# Redesigning a nanobody against CHCHD7

The target is human coiled-coil-helix-coiled-coil-helix domain-containing protein 7 (CHCHD7).

Target sequence: MPSVTQRLRDPDINPCLSESDASTRCLDENNYDRERCSTYFLRYKNCRRFWNSIVMQRRKNGVKPFMPTAAERDEILRAVGNMPY

Starting nanobody, numbered sequentially along the chain: EVQLVESGGGLVQPGRSLTLSCAASGFTFSSYAMGWYRQAPGKQRELVAAIYSGSTLYADSVKGRFTISRDNAKNSIYLQMNSLRPEDTALYYCAAPEYDWGTYFDDLGYDYWGQGTQVTVSS

In silico complex, binder last:
């Protein structure tokens, strides 16, 4: 079984991995001053909000998997046109 | 309004057991991933255990000693901590996300946190 850390790093599980990494990098670079990293946290939260709206739509329509695969997410983002987060 | 309230912490000797509880209110509990985190002085907050539906995850340092469980009727999760060690000394937090993705989250992905319950393991 992969470790907890390896599962959380799986792009098919976490659609916002880049945003999470950017937030962590900011904290590391700024001695954990959270106020200096608020823009990164907001982007990570907006990423989570966006994909949650997609998951809720798919749950309502019975489309599985509820979290789209990495390939499906790429297609969704291309169709949106502008980065939604 | 979402609230998470931890209880059950205390001072115990090495090798003993404690059970932590987290009562949740303000959201539909049964479909959400929830987790226990801990933070020792001077250290980063770390995942201890998480539960989603019937699936559980554990940090390697606690696997085999700690058990997370869920009681949906009481909107509560629990952490049974056996064979406690001084290294388990920390402030223990319960956490829940704002959104239900049907999976687990990293620590930055949890939006709601309790105030924490202190566990001190000392001879």

All structures and outcomes here are computed, and none has been confirmed by experiment.

## 1. D107E+L108V

The predicted verdict on D107E+L108V is weaker binding. In the parent, the best design so far, CDR3 residue L108 rests against target S23 and Y44, while D107 has no steady partner. The mutant cannot be placed with confidence. Valine may be too short to fill leucine's place, but the two effects cannot be separated, and both substitutions are dropped.

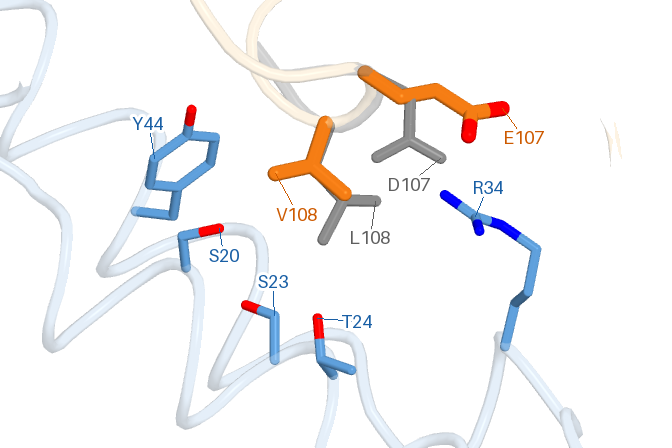
L108V and D107E near target S23, R34 and Y44, with old side chains gray, new ones orange and target residues blue. Throughout, dashed lines are the polar contacts of just the one model drawn; some don't hold up in repeat predictions, and the text doesn't count them.

## 2. D107S

With D107S, predicted affinity is probably down. Binder D107 has no lasting contact to lose, yet serine leaves the pose uncertain, so the contacts offer no explanation. The parent stays.

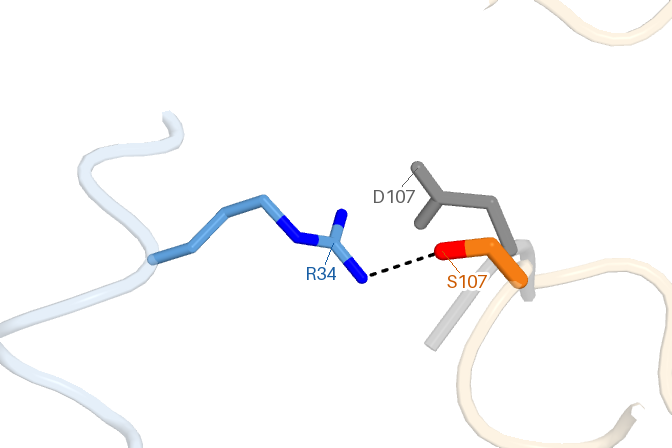
D107S near target R34, with the old binder laid onto the new pose.

## 3. S55D+D107E

Making S55D+D107E improves modelled binding. In CDR2, S55 has no steady partner, whereas the negatively charged D55 forms a salt bridge with target R7. Position 107 remains unengaged, while binder F105 and D106 gain packing against target R48 and Y44, respectively. The charge pairing is a plausible contributor, though it is not tested alone. This mutant becomes the parent.

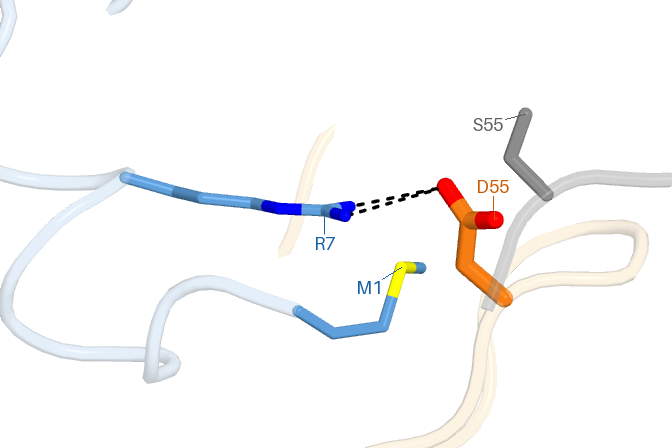
S55D beside target M1 and R7.

## 4. Y104W

The Y104W form is predicted to outperform the parent. In CDR3, Y104 only grazes target R7 and L8, but the larger tryptophan settles against helix residues V4 and L8, probably covering these hydrophobic side chains better.

The pose shifts, costing binder L57, Y99 and T103 some contacts, while binder W101 gains packing with target W51 and a hydrogen bond to N52. W104 is carried forward.

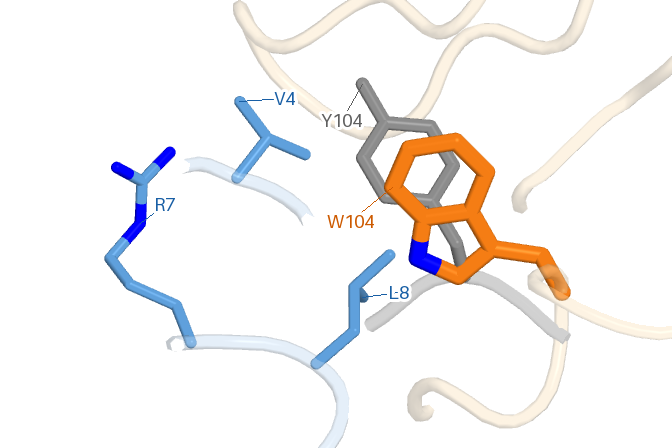
Y104W beside target V4, R7 and L8.

## 5. A50T+D55S+W104Y

Given A50T+D55S+W104Y, binding is expected to be greatly diminished. The reversions remove the salt bridge to target R7 and their packing against V4. The pose moves, and binder W101 loses its hydrogen bond to target N52. CDR2 position 50 makes no steady contact either way, so its share is unclear. The parent stands.

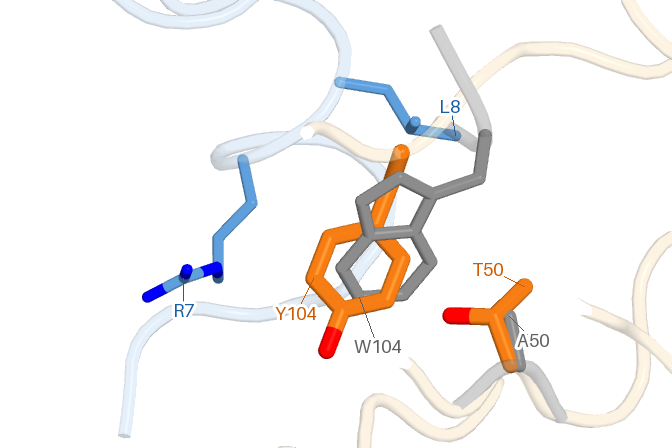
W104Y and A50T with target R7 and L8, the old binder laid onto the new pose.

## 6. D55S+W104Y+F105W

The computed consequence of D55S+W104Y+F105W is a loss in binding. The bridge to target R7 goes again, and binder Y104 holds target V4 but not L8. CDR3 position 105 also leaves L8, with tryptophan lying against target R48 instead. Binder D100 loses its salt bridge to target R59, and gains elsewhere apparently do not compensate. Nothing is kept.

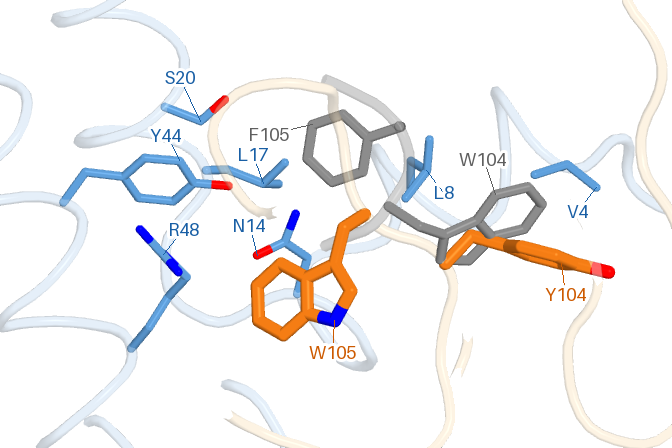
F105W and W104Y among target residues including V4, L8 and R48.

## 7. D55S+W104Y+D106E

D55S+W104Y+D106E is judged strongly destabilizing for the modelled complex. In CDR3, D106 hydrogen bonds to target S20 and Y44. The longer glutamate keeps Y44, trades S20 for N14 and forms a salt bridge with R48.

However, the pose shifts, binder Y99 and W101 lose packing, and the reverted positions largely let go. A new salt bridge need not mean a better interface, and the parent remains.

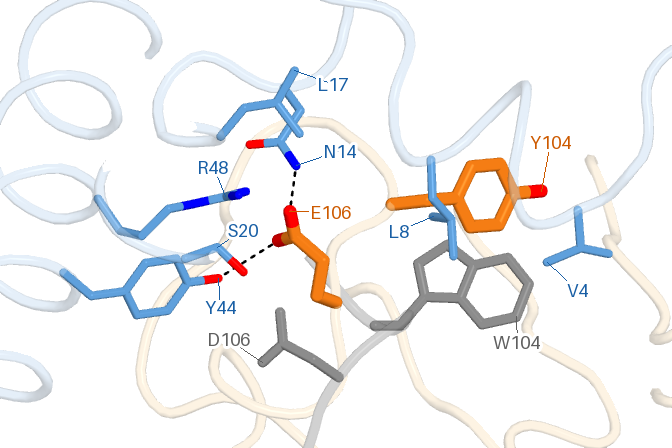
D106E and W104Y near target N14, S20, Y44 and R48.

## 8. D55S+G102N+W104Y

Predicted affinity is about flat for D55S+G102N+W104Y. CDR3 position 102 merely brushes the target before and after, and the bridge to target R7 is lost. This time binder Y104 nestles against target N14, Y44 and R48, hydrogen bonding to N14 and the C16 backbone. That site plausibly suits a ring bearing a hydroxyl and may offset the loss. The parent is retained.

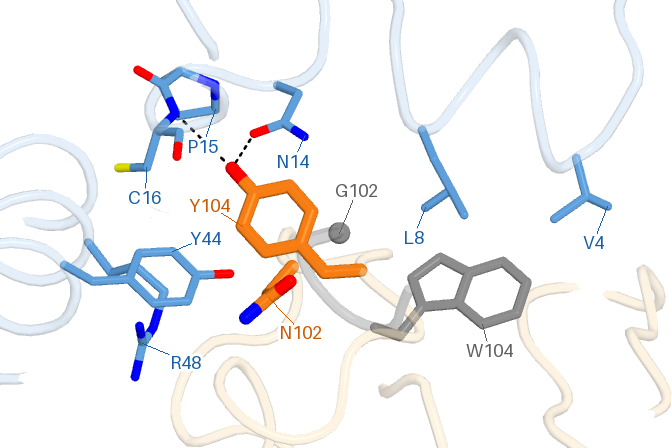
W104Y and G102N near target N14, C16, Y44 and R48.

## 9. D55S+A96K+W104Y+Y110M

Changing the binder by D55S+A96K+W104Y+Y110M brings a predicted improvement. The bridge to target R7 disappears, but binder Y104 lies against target N14, C16, Y44 and R48 and hydrogen bonds to the C16 backbone. Binder L57 takes over target V4 and L8, previously covered by binder W104, and binder W101 reaches target V55.

CDR3 positions 96 and 110 have no steady target contact before or after. They might influence the loop's shape, but neither is isolated. This mutant is the new parent.

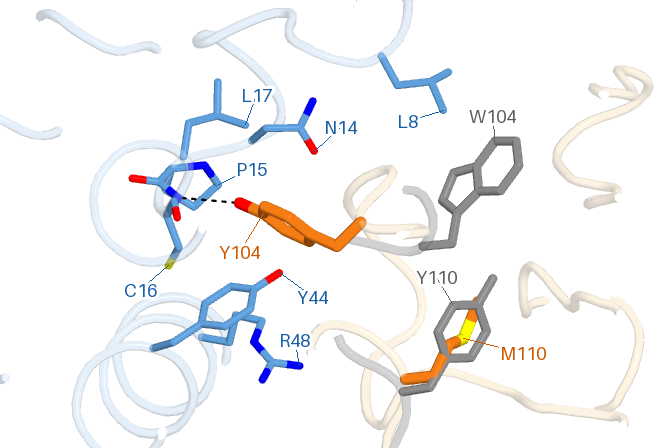
W104Y and Y110M with target residues including N14, C16, Y44 and R48.

## 10. F105L+M110Y

The F105L+M110Y form is predicted to perform on a par with the parent. Leucine meets target L8 as phenylalanine does, and position 110 stays unengaged, though some contacts with target L8 and N14 slip elsewhere. This suggests that neither the ring at 105 nor methionine at 110 is essential. The parent is unchanged.

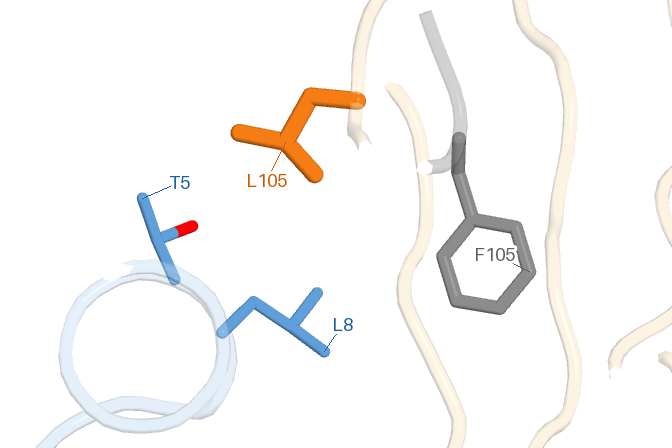
F105L beside target T5 and L8.

## 11. D106L

Given D106L, expected binding falls sharply. Binder D106 hydrogen bonds to target Y44, which leucine's hydrocarbon side chain cannot do, and no reliable pose emerges. This lone substitution points to a need for a polar group here, and it is discarded.

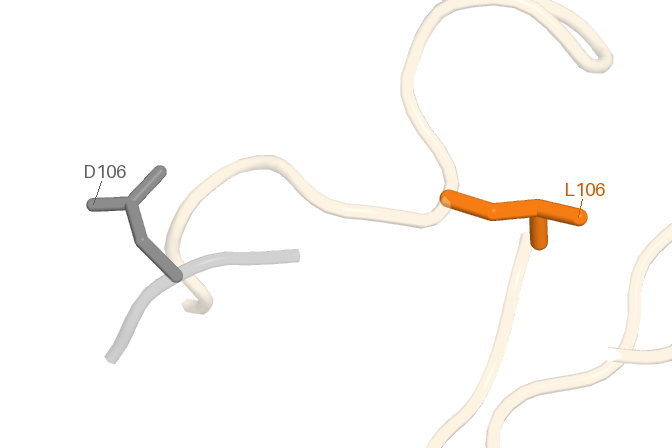
D106L, with the old binder laid onto the new pose and no target residue close enough to draw.

## 12. A50L+Y52S+Y104W

For A50L+Y52S+Y104W, the computed result is a large loss in binding. In CDR2, Y52 leans on target L8, but neither the small S52 nor L50 makes steady contact. Binder L57 loses target L8 too. W104 stays near tyrosine's site but lacks its hydrogen bond to the target C16 backbone. Either region could be responsible, and the parent stays.

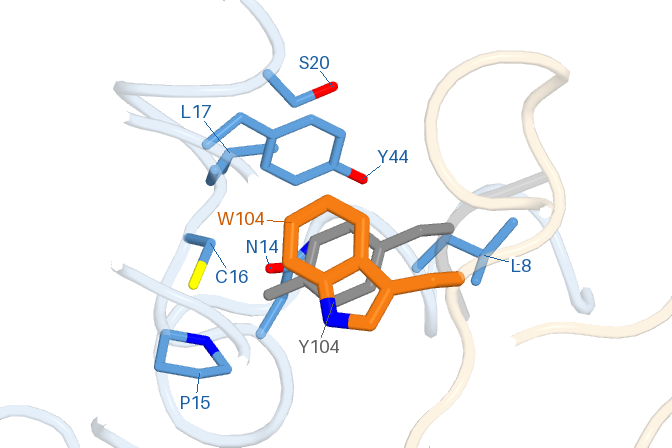
Y104W near target N14, C16, S20 and Y44.

## 13. A50L+Y52S+F105W

The prediction for A50L+Y52S+F105W is a much less stable complex. Binder positions 52 and 105 both release target L8, with W105 turning to target N14 and R48, while L50 finds no partner. The bridge from binder D100 to target R59 also breaks. Uncovering L8 is a possible cause, and the mutant is set aside.

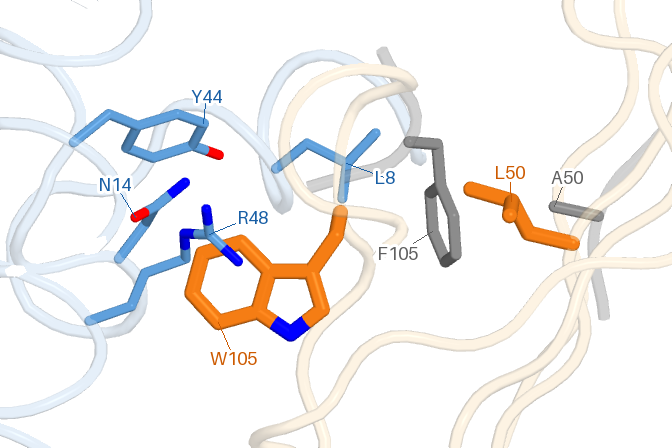
F105W and A50L with target L8, N14, Y44 and R48.

## 14. A50L+Y52S+S53G

Predicted affinity is far down with A50L+Y52S+S53G. Binder S52 gives up target L8, L50 only skims it, and position 53 remains unengaged. Binder L57 and T103 also lose their packing there, and the bridge to target R59 breaks. CDR2 substitutions alone can therefore do heavy damage, although their separate roles are unresolved. The parent holds.

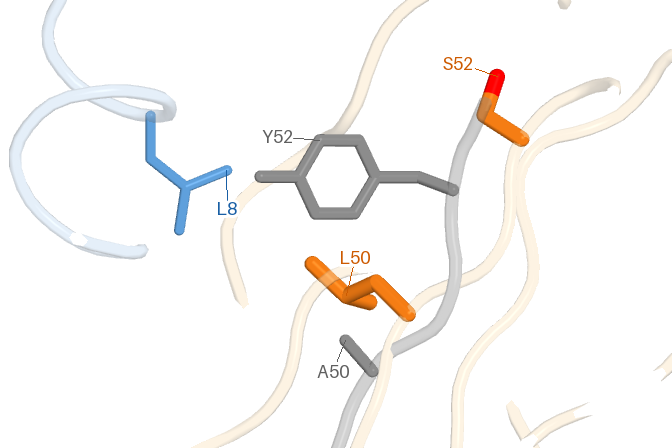
Y52S and A50L beside target L8.

## What the predictions favor

The best design is mutant 9, which differs from the start by A96K+D107E+Y110M. It is predicted to bind far better than the starting nanobody, with a confidently modelled interface.

Final sequence: EVQLVESGGGLVQPGRSLTLSCAASGFTFSSYAMGWYRQAPGKQRELVAAIYSGSTLYADSVKGRFTISRDNAKNSIYLQMNSLRPEDTALYYCAKPEYDWGTYFDELGMDYWGQGTQVTVSS

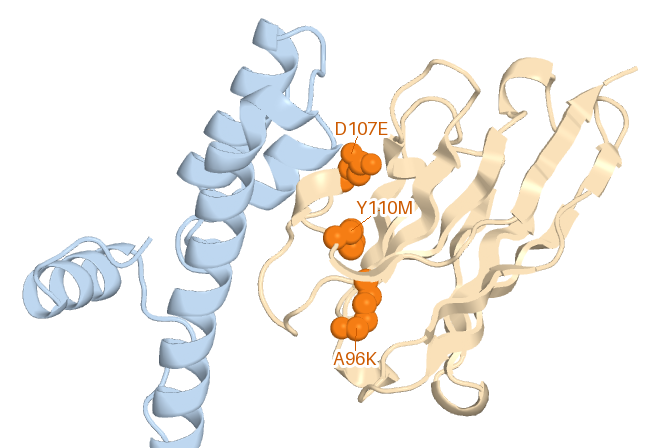
The final complex, with the target pale blue, the binder pale orange and side chains that differ from the start as orange spheres.

The predictions favor an aromatic core in CDR3. Binder Y99 lies against target R48, R49 and N52, and binder W101 spans a patch including target P15, W51, V55 and M67. At 104, context matters: tryptophan helps when facing target V4 and L8, but the best design uses tyrosine bonded to the target C16 backbone.

They also favor covering exposed hydrophobic residues. Binder Y52, L57, T103 and F105 surround target L8, with leucine apparently tolerated at 105, while binder L108 covers target F41 and Y44.

Acidic side chains complete the interface. Binder D100, E107 and D111 pair with target R59, R34 and R48, respectively, and binder D106 hydrogen bonds to target Y44. A bridge to target R7 appears optional.

The clearest substitution to avoid is leucine at 106. A50L with Y52S fares badly in every combination tried, and A50T, F105W, D106E and L108V appear only in poorer mutants, though none is tested alone.